Nanobody mutations against a bacterial DUF3892 protein

The target is a bacterial protein containing a DUF3892 domain, and the sequence used may be just one domain of it. The binder is a 113-residue nanobody, and both chains are numbered sequentially as shown.

Target: MANERRVDCVITSGQTEAHQRILAIGGEYQGSRWQDTQQEAIANIETGRKSYYVKEPGGPRVEVVVGSRNGKKYLKTENDGEQPNNLLSLRECR

Starting nanobody: DVQLVESGGGLVQPGGSLRLSCAASESIFKKYALAWYRQGPGEQRELVAVISRRGSTAYADSVKGRFTISRDNAKNMVYLLMSNLRPEDTAVYYCNRDEFAPWGQGTQVTVSS

In silico complex, binder last:
Amino acid sequence: MANERRVDCVITSGQTEAHQRILAIGGEYQGSRWQDTQQEAIANIETGRKSYYVKEPGGPRVEVVVGSRNGKKYLKTENDGEQPNNLLSLRECR
Amino acid sequence: DVQLVESGGGLVQPGGSLRLSCAASESIFKKYALAWYRQGPGEQRELVAVISRRGSTAYADSVKGRFTISRDNAKNMVYLLMSNLRPEDTAVYYCNRDEFAPWGQGTQVTVSS
Repeated sequence: MANERRVDCVITSGQTEAHQRILAIGGEYQGSRWQDTQQEAIANIETGRKSYYVKEPGGPRVEVVVGSRNGKKYLKTENDGEQPNNLLSLRECR
Repeated sequence: DVQLVESGGGLVQPGGSLRLSCAASESIFKKYALAWYRQGPGEQRELVAVISRRGSTAYADSVKGRFTISRDNAKNMVYLLMSNLRPEDTAVYYCNRDEFAPWGQGTQVTVSS
């Protein structure tokens, strides 16, 4: 059984290639802030320990998924092309 | 061209503490999130901690609660305060803006009795 986490923020690298842009994601769970590195989030998704989603006010829920580019895994959302645009549109983690 | 310099490594006993330093050029420091990575013997390099330009942090699960990344904007420095060190923390530690930018020489941390 996966633990769900709503993602509300990102930490980005400044790179432009899809697989190089996300360093970490974050959100709030049960009143506390959490932040996971991209590597931990990928591991959580692939092992089923956690799942992640983006849900902006008034917008659709979209699941965070693991993409692959040039043999490198990275985070994006299910309705993205190669660029993780739904994640990149989130605010920087505070 | 390497614009980040790591220092502060050394030999420390299990349970001990050590603070690593990363000197960054002003341009790198102002423009990018900065991170610490490590590579243990025979292992792949892994992200340990990241700090955004605004000070937000994320940590690998293996170091949460023991390591603290911080930044000093006046000195263009990033630090990694490592507490309650374990033998498995033994590695060369690197500071970088991401895994794709050029790597420095790193600084060796050895946790051994």

The site on the target takes in strand residues Ile11, Leu23 and Gln35 to Thr37, the loop from Ser13 to Gln15, helical His19, Gln20 and Glu40, and the tail from Glu92 to Arg94. Every structure and outcome here is computed, and no affinity is measured. Each candidate is made from the incumbent, the best design so far, and compared with it.

The first candidate has asparagine in place of Tyr59, a CDR2 residue that only grazes the target's Thr37. Predicted binding after this mutation deteriorates. The asparagine brushes target Thr37 and Glu40, while elsewhere some contacts form and binder Ser52 and Asp98 lose their packing on target Ile11 and Ser13. These mixed changes give no clear cause, and the tyrosine stays.

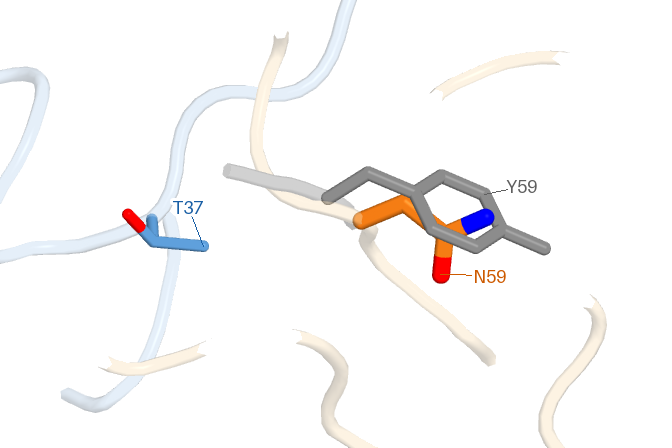
Asparagine in place of Tyr59 near target Thr37, with the old side chain gray, the new one orange and target residues blue. Dashes in these pictures mark polar contacts in a single prediction; some don't hold up in repeat predictions, and the text doesn't count them.

Next comes leucine in place of Ala58, which lies in CDR2 against the target's Gln35. The binder bearing it is predicted to underperform the incumbent by a wide margin. No reliable bound arrangement emerges, perhaps because a methyl group fills the space beside this strand and a branched chain cannot fit.

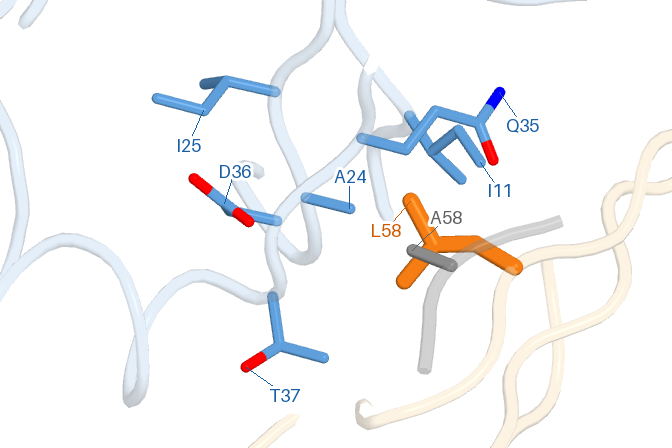
Leucine in place of Ala58, with target Gln35, Asp36 and Thr37.

One candidate combines proline in place of Ala33 with tyrosine in place of Phe100. The CDR1 alanine skims target Ile11, Thr12 and Leu23, and the CDR3 phenylalanine rests on target His19 and Gln20. The pair leaves the modelled hold on the target tighter. Proline packs on the hydrophobic Ile11 and Leu23, while tyrosine keeps the old ring's partners and adds target Gln15. Either could be responsible, and both are carried forward.

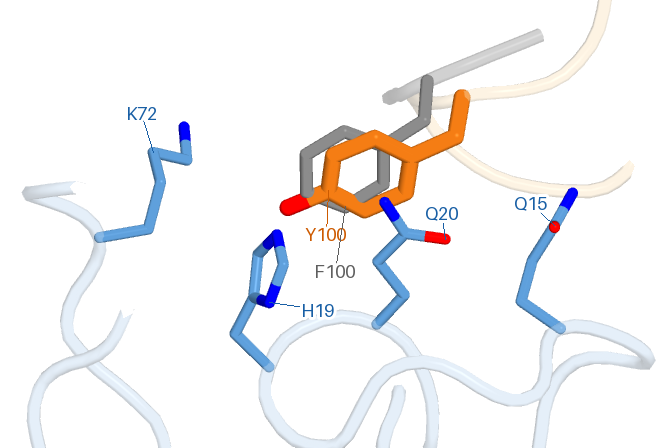
Tyrosine in place of Phe100, with target Gln15, His19 and Gln20.

Here lysine in place of Tyr100 is examined, replacing the ring that lies on target Gln15, His19 and Gln20. Predicted binding is greatly diminished. The complex cannot be modelled with confidence, and a flexible, charged chain is probably a poor substitute for a flat aromatic face.

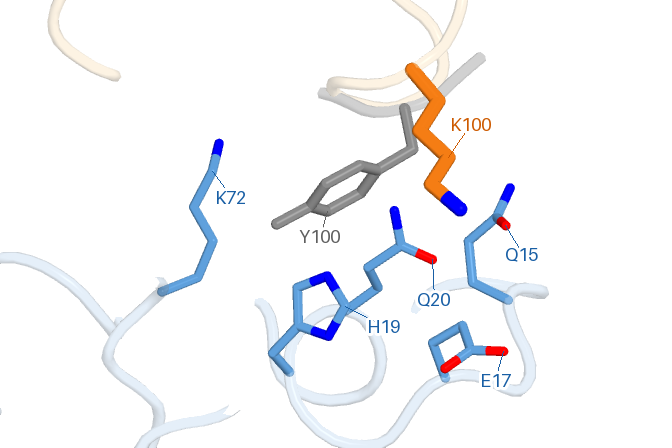
Lysine in place of Tyr100, with target Gln15, His19, Gln20 and Lys72.

Asparagine in place of Tyr32 alters a CDR1 residue that covers the target's Gly14. Computed binding suffers. The asparagine hardly reaches Gly14, although binder Pro33 and Tyr100 pick up target Ser13 and Lys72. Glycine leaves its backbone exposed, which a broad ring probably covers better than a short amide.

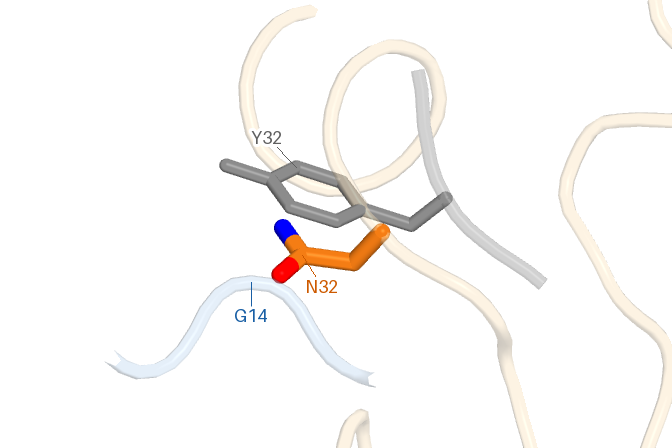
Asparagine in place of Tyr32, with target Gly14.

Another candidate has glutamate in place of Asp98, the CDR3 residue that packs against target Ser13 and Gln15 and hydrogen-bonds to the latter. This sharply weakens predicted binding, and no dependable pose is found. The charge is unchanged, so the extra methylene may carry the carboxylate beyond its partner.

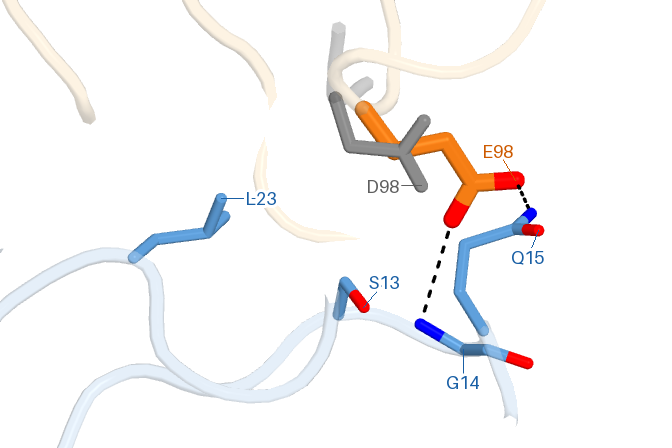
Glutamate in place of Asp98, with target Ser13, Gly14 and Gln15.

Serine in place of Ala101 adds a hydroxyl to a CDR3 residue at the fringe of target Gln15. Predicted binding after this mutation improves. The serine is just as marginal a contact, and the only addition is binder Arg54 settling on target Glu92. Nothing local explains the gain, but the serine joins the incumbent.

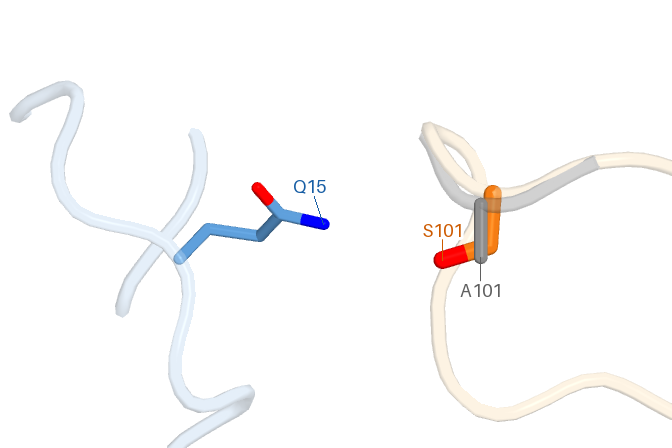
Serine in place of Ala101, with target Gln15.

Next is tyrosine in place of Ser56, a CDR2 residue that hydrogen-bonds to target Gln35 and lies against Cys93 and Arg94. This binder underperforms the incumbent in the prediction. The ring packs on target Ile11, Gln35, Cys93 and Arg94 and hydrogen-bonds to the Trp34 backbone. However, binder Arg54 loses target Glu92, and binder Ala58 loses Gln35 and Thr37, suggesting that the bulk pries its neighbours away.

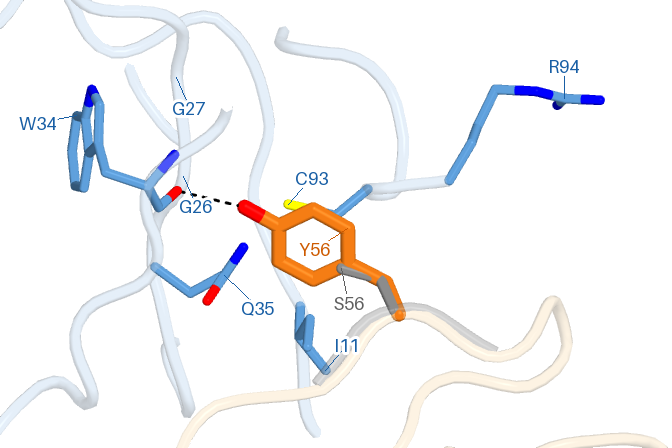
Tyrosine in place of Ser56, with target Ile11, Trp34, Gln35, Cys93 and Arg94.

Two CDR2 mutations come together, alanine in place of Arg53 and methionine in place of Ala58. The arginine forms a salt bridge with target Glu92, and Ala58 sits on target Gln35 and Thr37. The pair leaves the predicted hold far looser, with no trustworthy complex. Lost charge pairing and crowding at position 58 are both plausible causes, and this candidate cannot separate them.

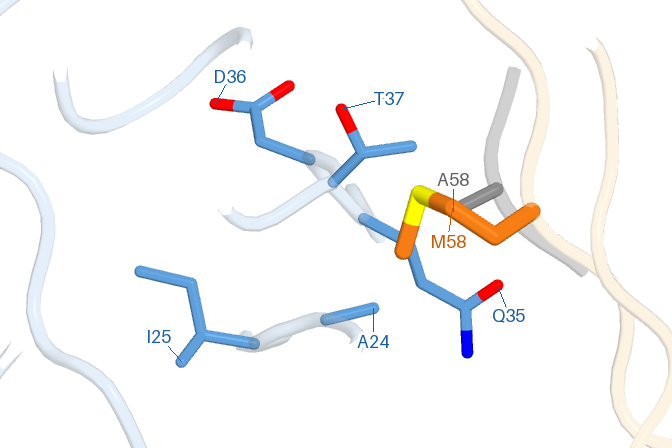
Methionine in place of Ala58, with target Gln35, Asp36 and Thr37.

Here glutamine in place of Tyr100 is examined, removing the ring from target His19 and Gln20. Computed binding is much diminished, and the binder finds no convincing placement. Glutamine is neutral, so the earlier result with lysine probably reflects the missing ring more than the added charge.

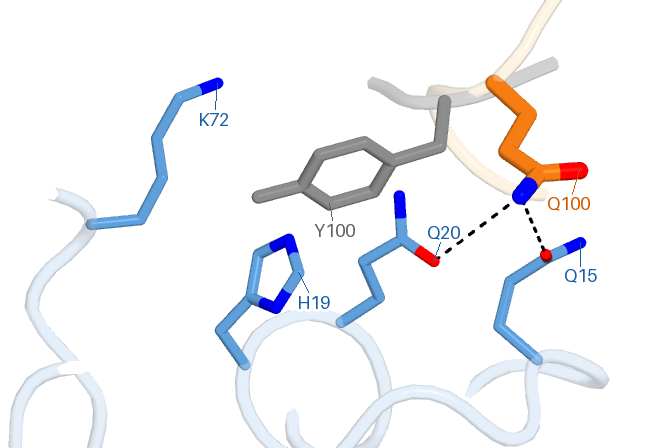
Glutamine in place of Tyr100, with target Gln15, His19 and Gln20.

Leucine in place of Thr57 enlarges a CDR2 residue whose contact with target Gln35 is now faint. Predicted binding suffers badly. Leucine makes the same faint contact, and binder Ser56 loses its hydrogen bond to Gln35. The contacts do little to explain so large a drop, and the threonine is retained.

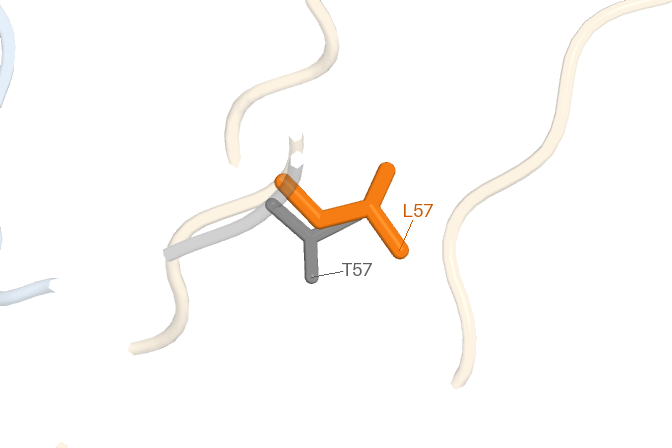
Leucine in place of Thr57, with no target residue close enough to draw.

Another CDR2 pair is threonine in place of Ser52 and valine in place of Arg54. The serine lies on target Ile11, and the arginine leans on target Glu92, near the like charge of Arg94. Together the mutations greatly weaken predicted binding, leaving no reliable pose. Two side chains branched near the backbone may crowd the loop, or the arginine's contact may be missed. Neither mutation can be blamed alone.

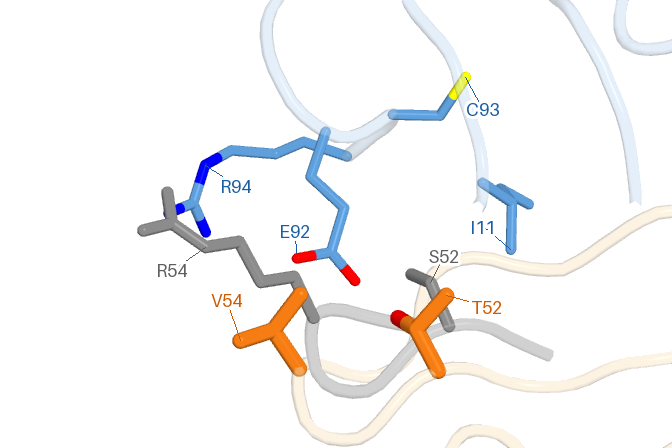
Threonine in place of Ser52 and valine in place of Arg54, with target Ile11, Glu92, Cys93 and Arg94.

Asparagine in place of Tyr100 puts a short amide where the ring meets target His19 and Gln20. Modelled binding after this mutation deteriorates steeply. Asparagine hydrogen-bonds to target Gln15 and Gln20 but gives up His19, and binder Arg54 leaves target Glu92. New hydrogen bonds apparently cannot make up for the aromatic packing.

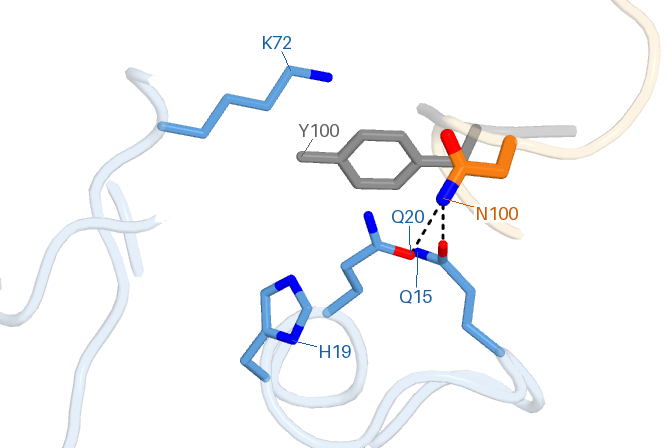
Asparagine in place of Tyr100, with target Gln15, His19 and Gln20.

Alanine in place of Thr57 trims the residue that grazes target Gln35. The binder bearing it is predicted to outperform the incumbent. Alanine still only grazes Gln35, while binder Val50 gains packing on target Leu23, Arg54 loses target Glu92, and Ser56 loses its hydrogen bond to Gln35. That bond also vanishes with leucine here, so it cannot explain the opposite outcomes. A small residue may let the loop seat better, and the alanine is kept.

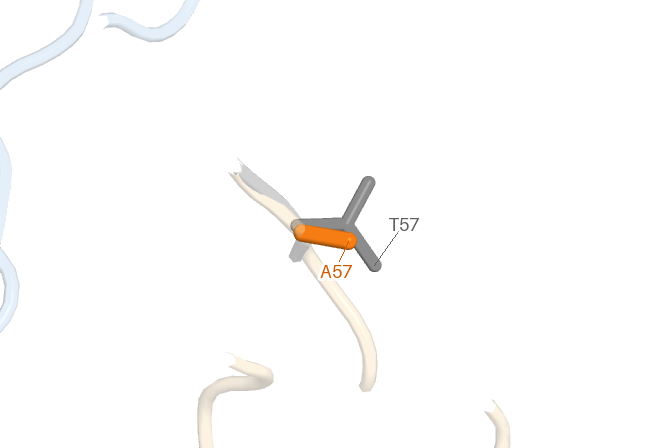
Alanine in place of Thr57, with no target residue close enough to draw.

In CDR3, lysine in place of Tyr100 is now paired with lysine in place of Ser101. The tyrosine rests on target His19 and Gln20, and the serine brushes target Gln15. The pair leaves the computed hold much looser, without a credible bound structure. Lysine at position 100 has a similar effect alone, so little is learned about position 101.

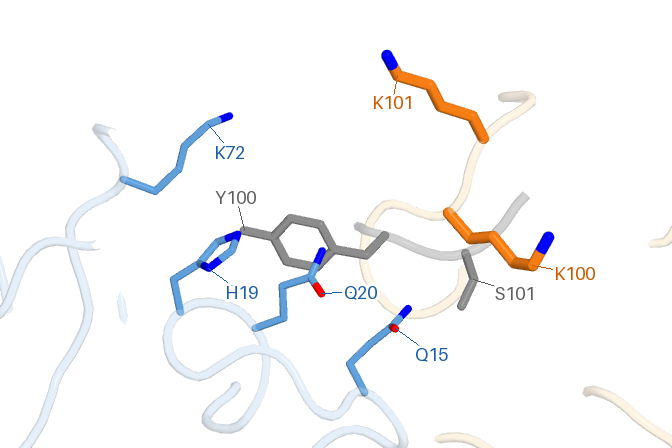
Lysines in place of Tyr100 and Ser101, with target Gln15, His19 and Gln20.

Here serine in place of Arg53 is examined, changing the partner in the salt bridge to target Glu92. Predicted binding is strongly diminished. Serine still hydrogen-bonds to Glu92, and binder Ser56 regains its bond to target Gln35, but binder Ser52, Arg54 and Ala58 lose contacts with target Cys93, Arg94 and Thr37, respectively. The charge pair seems to anchor CDR2 in a way that a neutral bond cannot.

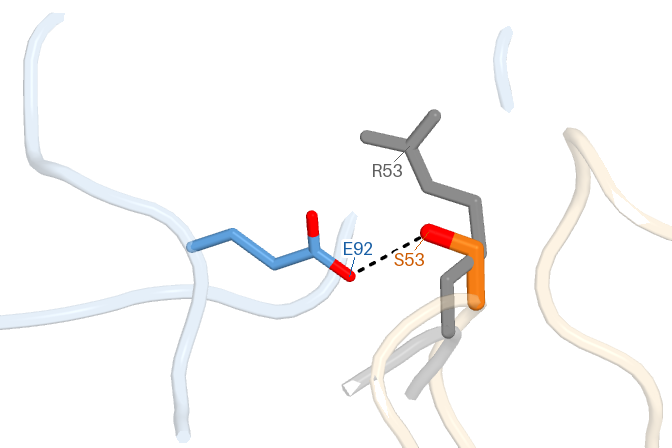
Serine in place of Arg53, with target Glu92.

Isoleucine in place of Asp98 puts a hydrocarbon where the carboxylate meets target Ser13 and Gln15. Computed binding suffers severely. Isoleucine packs on target Leu23 instead, and the pose shifts, taking binder Pro33, Val50 and Ser52 off target Ile11. Taken with the glutamate result, this suggests that both the length and the polarity of aspartate matter.

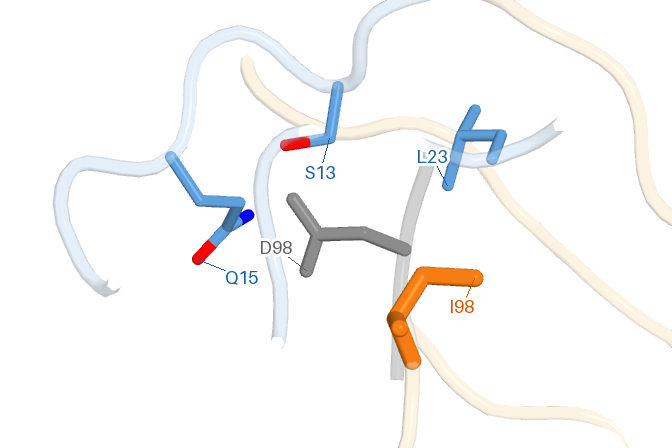
Isoleucine in place of Asp98, with target Ser13, Gln15 and Leu23.

Next is methionine in place of Ser52, which nestles against target Ile11 and Glu92 and hydrogen-bonds to the Cys93 backbone. This greatly weakens predicted binding, and no confident model results. Methionine lacks the hydroxyl and is probably too long for the space.

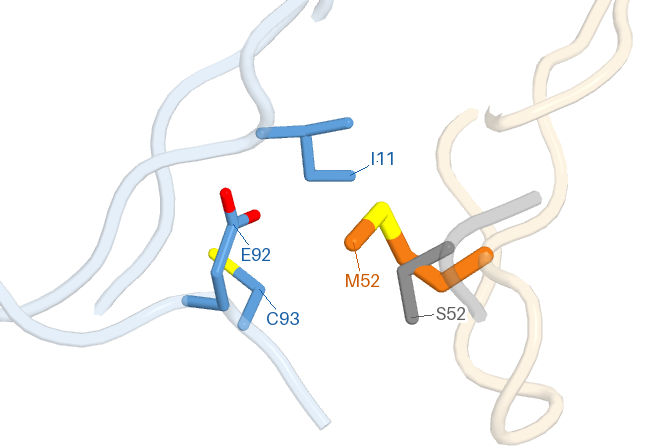
Methionine in place of Ser52, with target Ile11, Glu92 and Cys93.

Glycine in place of Ser56 removes a side chain lying against target Cys93 and Arg94. Predicted binding after this mutation improves. Glycine only skims target Ile11, Cys93 and Arg94, while binder Arg54 returns to target Glu92. As with tyrosine here, the neighbours' fit seems to count for more than this residue's own contacts. The glycine is adopted.

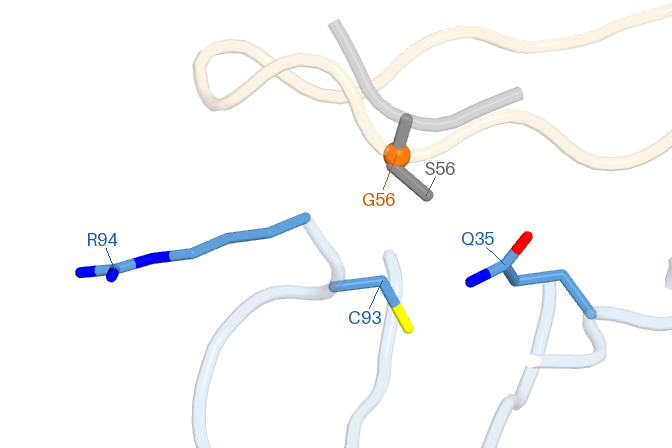
Glycine in place of Ser56, with target Gln35, Cys93 and Arg94.

The best design overall carries Pro33, Gly56, Ala57, Tyr100 and Ser101. It is predicted to bind far better than the starting nanobody, with a confidently modelled interface.

Final nanobody: DVQLVESGGGLVQPGGSLRLSCAASESIFKKYPLAWYRQGPGEQRELVAVISRRGGAAYADSVKGRFTISRDNAKNMVYLLMSNLRPEDTAVYYCNRDEYSPWGQGTQVTVSS

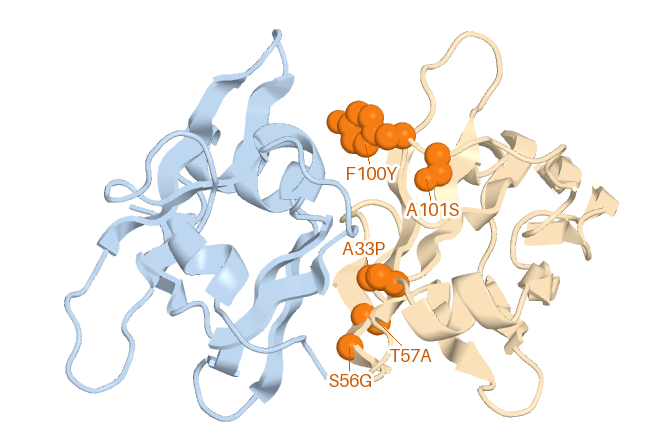
The whole final complex, with the target pale blue, the binder pale orange and side chains that differ from the start as orange spheres.

The predictions favor compact nonpolar residues, here binder Pro33 and Val50, over the target's Ile11 and Leu23. At the target's tail they favor arginine at binder position 53 to pair with Glu92, and a small serine at 52 to bond with the Cys93 backbone. Around target Gln35 they favor little bulk, with glycine at binder position 56 and alanines at 57 and 58. The target's Ser13 to Gln15 loop is best met by binder Asp98 and Tyr32, and the helix bearing His19 and Gln20 by an aromatic ring at 100. Binder Tyr59 is also worth keeping, while the framework salt bridge from Lys64 to target Asp36 persists untested. The changes to avoid, by these predictions, are larger side chains at 52 and 56 to 58, loss of the charge at 53, a longer or hydrophobic residue at 98, and trading the rings at 32 and 100 for polar chains, even ones that add hydrogen bonds.